# Mutating a nanobody against a DUF1801 domain-containing protein

The target is a DUF1801 domain-containing protein from a Chloroflexota bacterium.

Target sequence: MPKPTSAAAYVAGAPKDKRAALARLRKLIKAAAPKAREGLSYGIVAYKYEEKPLIYVGYAGDHCAVYGYSSFVHAHPELFKDFKQTKGSVHFTPEHPIPDRTITRMIRARMKEIEEGRAATYAKTKRAANASR

Starting nanobody sequence: QVQLQESGGGLVQAGGSLRLSCAASGSISSSYNMGWYRQAPGKLRELVAAIIDGDFINYADSVKGRFTISRDNAKNTVYLQMNSLKAEDTAVYYCNAEPYRGRRYFRYWGQGTQVTVSS

Modelled complex:
């Protein structure tokens, strides 16, 4: 059966030249976000942190891609000037990978964004509960 | 809050066509991944087609070349055109929406629409 049911199966089923690059990303993401849950979503590798999308990882045709972090990319255009980008993705190849440090920074920035959203929601809920009408 | 409503399911003979629609209500944006999943009795729910980040389209191997996903942003609607239907396409089809960025997360599923393909 060619359809993967896990991130490991997805990577194992990838073309040989892309397997190492994808496996490297899985390792970096796990190290940067040990509490994130790894799985598949929309047919590609997906990570959830606090039940929210952290990052997606996949491959297509002649490239690999990461999705779901455009705030960091927009804040640091110099880090991505040599990579093809779409609206919410950065494309890379095994021969021209995104540096390990850049990946780690992307993950940590997205985790902080998720955590700040939770904190803002808690503060908003507390104020609403204390308000009189 | 976002609500997803599927429509277009029904009974059809093998070789026929159906077009599923998923209308989203509430505040949904282009920052959502959207997709179609299906679940046959006794089987796990599986991806059929997805639009990731509004630019990457992914199909299950079993439907590639027969099904087409598309999005009409003006109508806030995602479609699944299903051609050359087979008995193994019989399932409940679910629409799904999930934000891929932002501070908040909501995963939305429709209630499903039955597609039955008779041989």

Every structure and binding outcome here is a computed prediction, not a measurement.

## Step 1: D53->F + R103->F

If the binder takes on D53->F + R103->F, is the pair worth keeping?

Prediction: Yes, modelled binding improves, and this variant becomes the current lead. In CDR2, D53 hydrogen-bonds to the backbone of target G88 and S89, whereas F53 lies against target Y56, Y67, G68 and G88. In CDR3, F103 gives up the arginine's salt bridge to target E116 and rests on target E113 and G117. Added nonpolar contact may outweigh the lost polar bonds, but neither mutation can be credited alone.

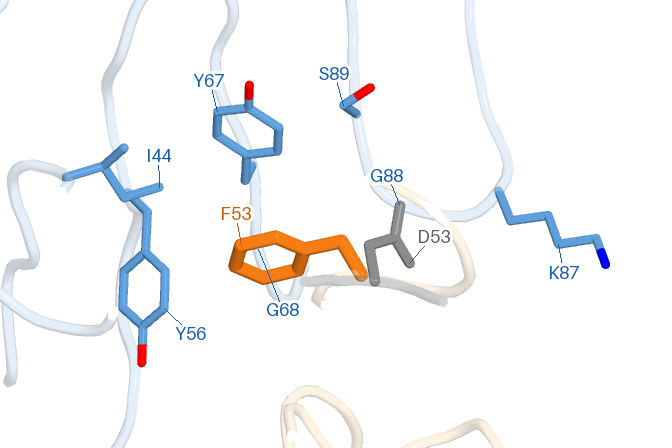
D53->F, with the old side chain in gray, the new one in orange, and target residues including Y56, Y67 and G88 in blue. The close-ups each come from a single predicted structure, whose polar contacts are dashed; the text follows the consensus of the predictions, so the two can differ.

## Step 2: F53->R + R101->V

Does F53->R + R101->V push the binder's affinity up or down?

Prediction: Down, so the current lead stands. Beforehand, F53 sits against target Y56 and Y67, and R101 in CDR3 leans on target Y69. The variant cannot be placed reliably on the target, so its contacts are unknown and either mutation could be responsible.

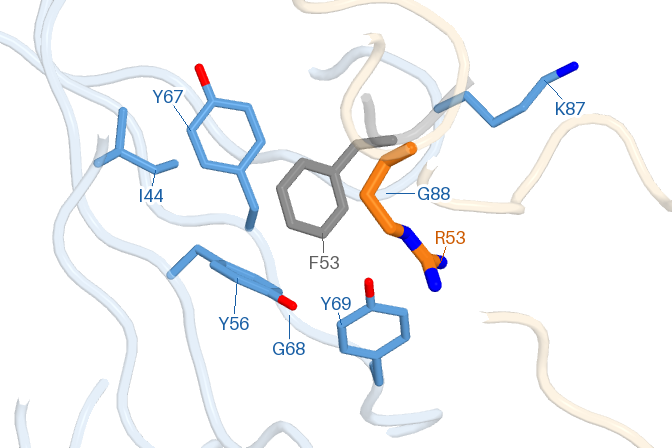
F53->R, shown with target Y56, Y67, Y69 and G88.

## Step 3: M34->W

Does M34->W reduce the binder's affinity for the target?

Prediction: No, computed affinity stays about the same, and the mutation is not kept. This CDR1 residue only grazes target Y42, whether it is methionine or the bulkier tryptophan. Binder F56 loses touch with target A60 at no evident cost.

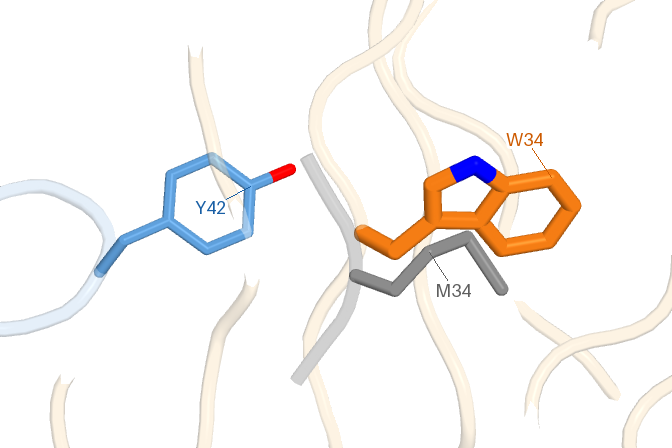
M34->W, shown with target Y42.

## Step 4: F53->D + P99->R

Does F53->D + P99->R favor or disfavor binding?

Prediction: It disfavors binding and is dropped. Restoring aspartate removes the ring that meets target Y56 and Y67, while arginine puts a long, charged chain in CDR3 where proline just brushes target P53. No dependable model of the complex emerges to show which matters more.

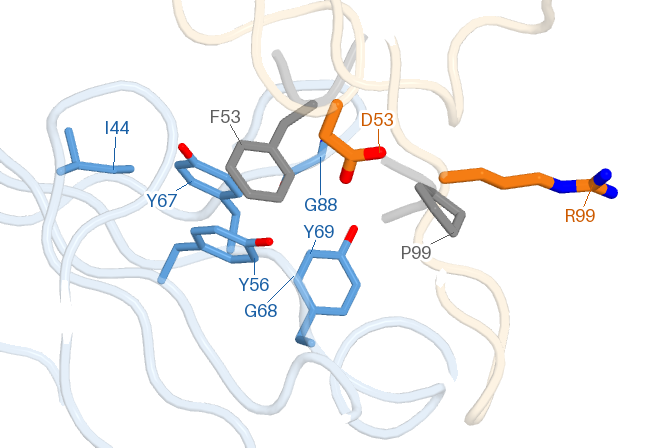
F53->D + P99->R, shown with target Y56, Y67, Y69 and G88.

## Step 5: F53->G

Would one expect the F53->G variant to bind less well than the current lead?

Prediction: No, comparable binding is expected, and F53 stays. Glycine loses the ring's contacts but forms a backbone hydrogen bond with target G88. Binder N33 also gains a hydrogen bond to target Y56. These bonds may compensate, and the ring appears dispensable.

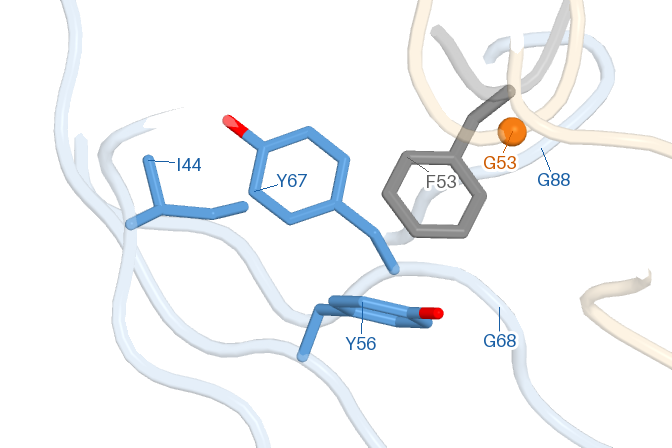
F53->G, shown with target Y56, Y67, G68 and G88.

## Step 6: G35->R

Is G35->R worth adopting for the sake of binding?

Prediction: No, modelled binding declines sharply. G35 in CDR1 lies at the very edge of contact with target Y42, and the arginine variant has no trustworthy placement. A long, charged side chain may intrude on the space that this tyrosine needs.

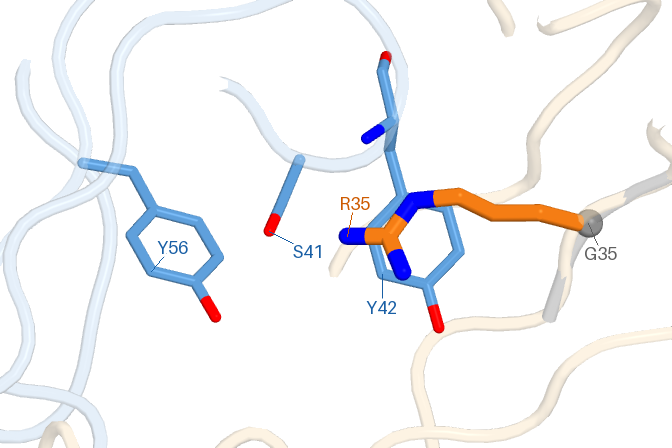
G35->R laid onto the earlier design's pose, with target S41, Y42 and Y56.

## Step 7: E98->V

Which way does E98->V move affinity?

Prediction: Down, so E98 is retained. This CDR3 glutamate rests on target Y42, hydrogen-bonds to target Y56 and forms a salt bridge with target K48. Valine, short and nonpolar, only skims target Y42 and Y69, and binder Y37 loses its own hold on Y42. The loss of this network probably explains the decline.

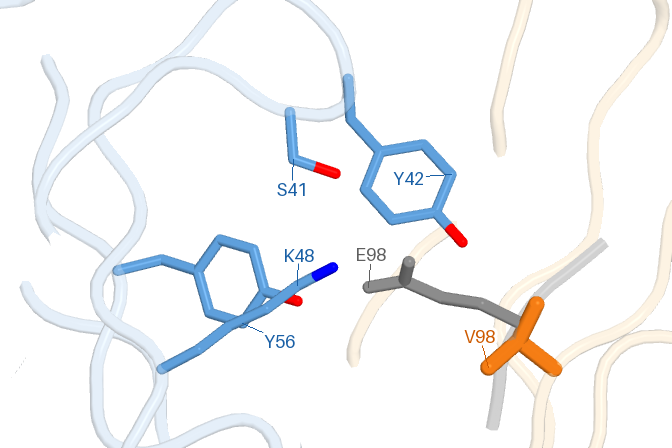
E98->V, shown with target Y42, K48 and Y56.

## Step 8: Y32->F

Does Y32->F lower the binder's affinity?

Prediction: No, it leaves computed affinity about as it is, and the current lead is unchanged. The mutation removes a hydroxyl from a CDR1 ring that makes no lasting contact with the target in either form.

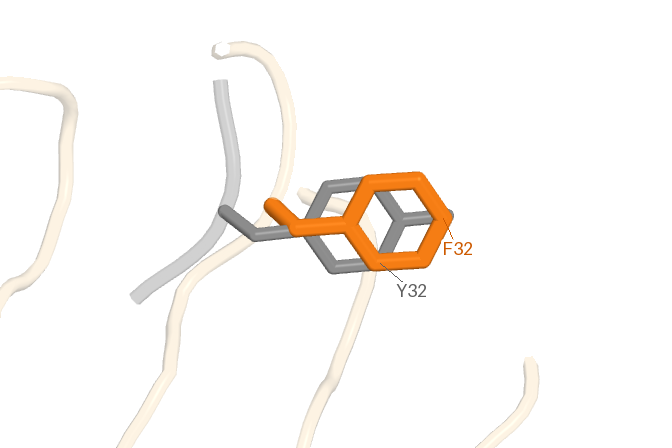
Y32->F, with no target residue near enough to draw.

## Step 9: M34->I

Does M34->I help or hinder binding?

Prediction: It does neither, and M34 remains. Branched isoleucine has the same marginal contact with target Y42 as methionine, although the backbone of binder G102 loses a hydrogen bond to target R110. Together with the tryptophan result, this suggests that position 34 accepts hydrophobic side chains of quite different shapes.

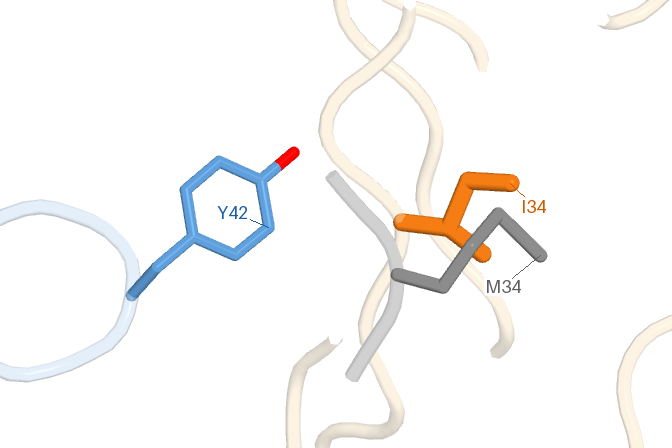
M34->I, shown with target Y42.

## Step 10: D55->Q + N96->R

Should D55->Q + N96->R be expected to weaken binding relative to the current lead?

Prediction: Yes, much weaker binding is expected. D55 in CDR2 hardly reaches target T86, whereas N96 in CDR3 both touches and hydrogen-bonds to target Y42. Crowding of that tyrosine by arginine is a plausible cause, but the variant has no reliable pose and the mutations are not tested separately.

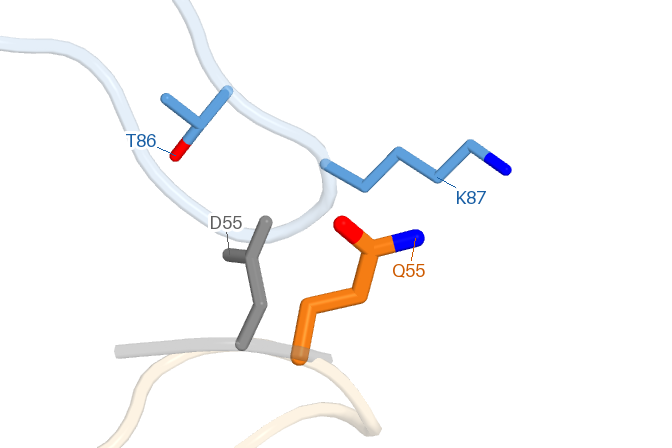
D55->Q, shown with target T86 and K87.

## Step 11: Y100->P

If Y100->P is introduced, does it earn its place?

Prediction: No, modelled binding declines. Y100 in CDR3 makes only glancing contact with target G68, which explains little, and the variant's placement is uncertain. Proline restricts the backbone and removes its amide hydrogen, so it may distort the loop.

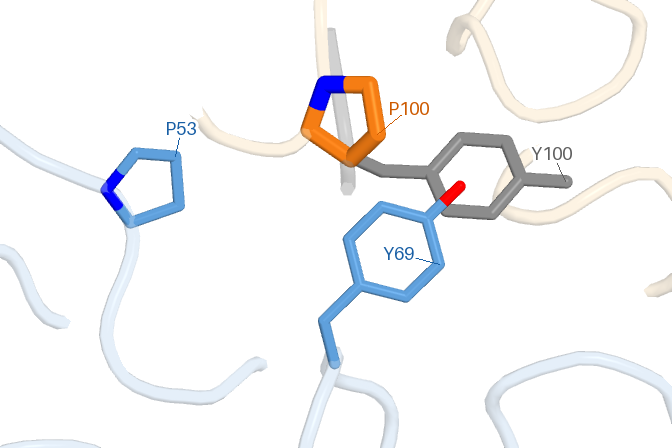
Y100->P, shown with target P53 and Y69.

## Step 12: P99->G

Does P99->G send affinity up or down?

Prediction: Up, by a large margin, and the variant becomes the current lead. Proline scarcely meets target P53, and glycine has no stable contact at all. Further along CDR3, F103 trades target E113 for A120, while R101 and G102 let go of target Y69 and R110. The contacts alone do not explain so large a gain. Glycine's flexibility may let the loop settle with less strain.

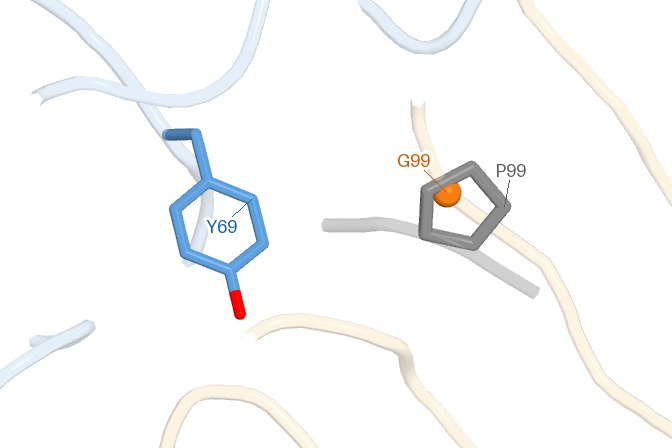
P99->G, shown with target Y69.

## Step 13: G35->D

Does G35->D cost the binder affinity?

Prediction: Yes, computed affinity falls, and glycine stays. Unlike glycine, aspartate presses on target Y42 and hydrogen-bonds to it. However, the binder shifts, and its N33 and Y37 lose their contacts with that tyrosine. Given the arginine result too, open space at position 35 seems more valuable than an added bond.

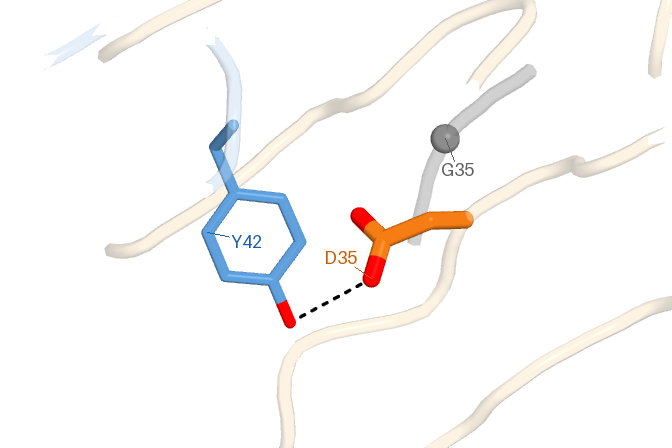
G35->D, shown with target Y42.

## Step 14: Y32->F

With G99 now in the binder, does Y32->F favor or disfavor binding?

Prediction: It favors binding and joins the current lead. Y32 just brushes target Y69 and F32 has no persistent contact, so the benefit looks indirect. Binder S31 gains a hydrogen bond to target T121, the backbone of binder G54 bonds to target Y69, and binder F103 reaches target K124, while binder E98 loses its bond to target Y56. The same mutation is neutral in step 8, suggesting that its value depends on P99->G.

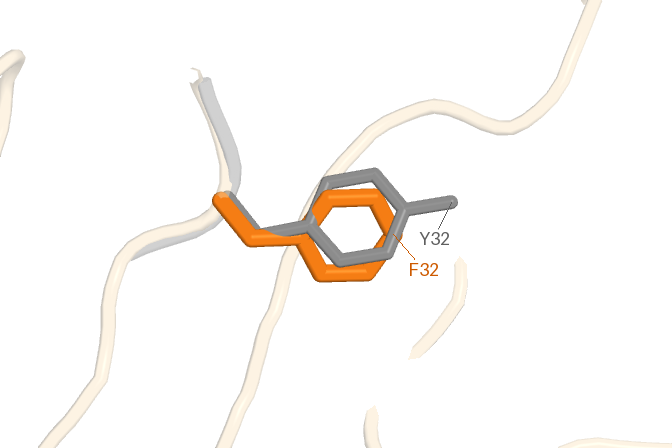
Y32->F, with no target residue within drawing range.

## Step 15: S31->G + D55->E

Is the S31->G + D55->E variant likely to bind less well than the current lead?

Prediction: Yes, far weaker binding is expected. S31 in CDR1 touches target Y69 and hydrogen-bonds to target T121, and glycine does neither. Binder F53 and G54 also lose target Y69. The longer E55 gains a hydrogen bond to target T86, but the losses around Y69 may outweigh it. Neither mutation can be blamed alone.

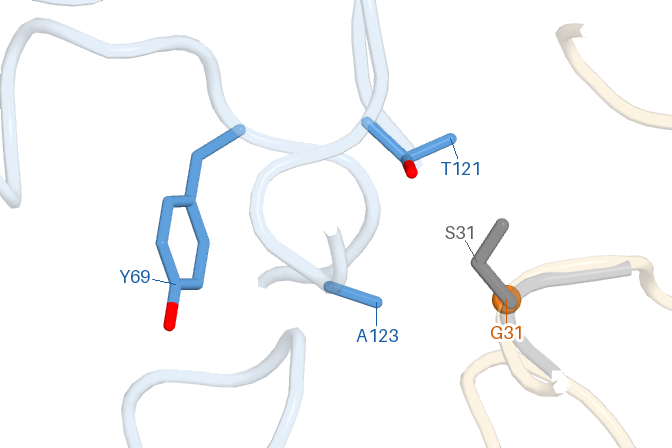
S31->G, shown with target Y69, T121 and A123.

## Step 16: F56->M + A97->L

Would F56->M + A97->L be worth keeping?

Prediction: No, modelled binding drops steeply. In CDR2, F56 lies on target A60 and Y67, whereas methionine meets target I44 and Y67. Position 97 in CDR3 remains marginal to target Y42 despite leucine's bulk. The binder moves, breaking the hydrogen bonds from its S31 to target T121 and from its Y37 to target Y42. Either change in shape could drive that shift.

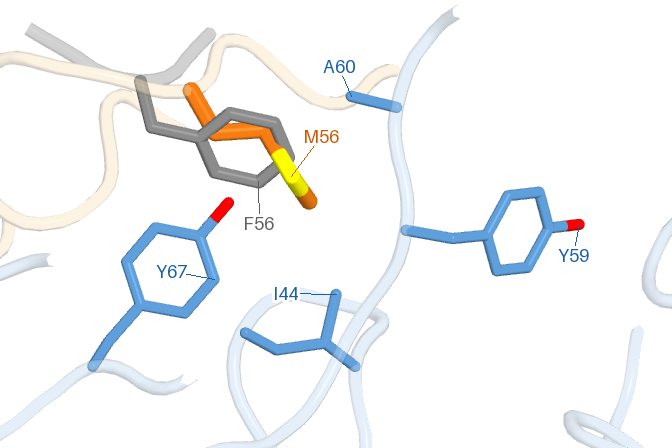
F56->M, shown with target I44, A60 and Y67.

## Step 17: I52->Q

Does I52->Q raise or lower affinity?

Prediction: It lowers computed affinity greatly. I52 in CDR2 nestles against target Y42 and I44, and no convincing pose is found with glutamine. A polar amide is probably a poor match for this hydrophobic patch.

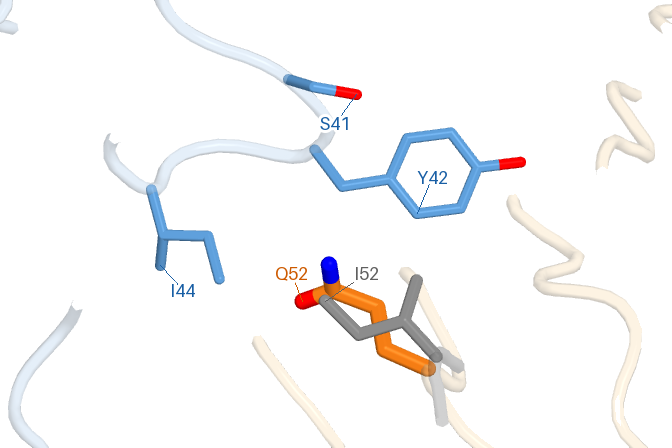
I52->Q, shown with target S41, Y42 and I44.

## Step 18: F56->Y + G102->R

Does F56->Y + G102->R reduce affinity for the target?

Prediction: Yes, computed affinity falls substantially. Y56 in the binder keeps the ring's contacts with target A60 and Y67 and adds I44. In CDR3, G102 only skirts target A119 and A120, but arginine brings a positive charge close to target K124. The binder shifts, and its S31 loses target Y69 and T121. Repulsion is a plausible cause, though the added hydroxyl may contribute.

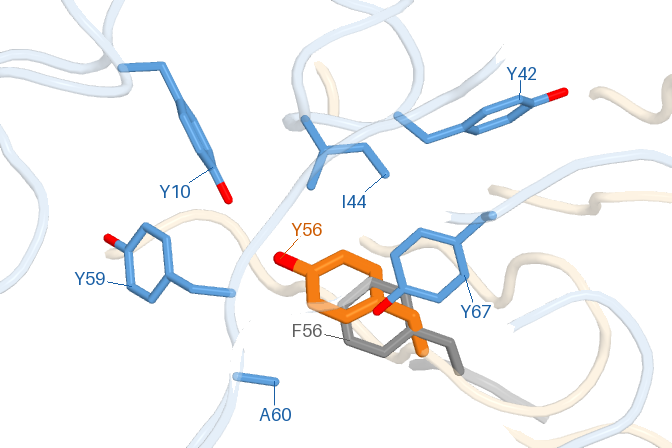
F56->Y, shown with target I44, A60 and Y67.

## The final design: Y32->F + D53->F + P99->G + R103->F

The best design is the lead from step 14, which is predicted to bind far better than the starting nanobody and has a confidently modelled interface.

Final sequence: QVQLQESGGGLVQAGGSLRLSCAASGSISSSFNMGWYRQAPGKLRELVAAIIFGDFINYADSVKGRFTISRDNAKNTVYLQMNSLKAEDTAVYYCNAEGYRGFRYFRYWGQGTQVTVSS

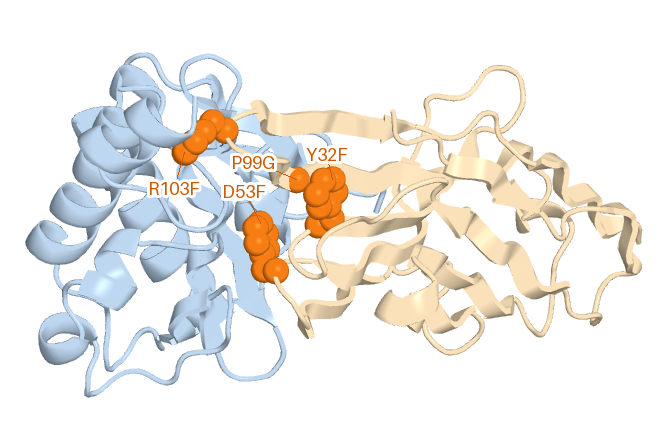
The final complex, with the target in pale blue, the binder in pale orange, and side chains that differ from the start as orange spheres.

## What does this target want from a binder?

The predictions favor a snug pocket for target Y42, lined by binder N33, Y37, L47, A50, I52, N96 and E98, with N58 bonding to the tyrosine's backbone. Among the residues tried, they prefer hydrophobic isoleucine at 52, glutamate at 98 and glycine at 35. Asparagine at 96 also looks useful, though that evidence comes from paired mutations.

Beside the pocket, binder F53 and F56 cover the surface around target Y67, although glycine does about as well at 53. Binder S31 links target Y69 and T121, and binder F103 lies along target R118, A120, K124 and A129. A small hydroxyl side chain at 31 and phenylalanines at 56 and 103 seem suitable, again on paired evidence. Glycine at 99, and with it phenylalanine at 32, improves predicted binding without steady target contact.

The predictions argue against charged side chains at binder position 35, a polar one at 52, proline at 99 or 100 and, less certainly, arginine at 96 or 102. New contacts seem to be a poor trade when they loosen the hold on target Y42.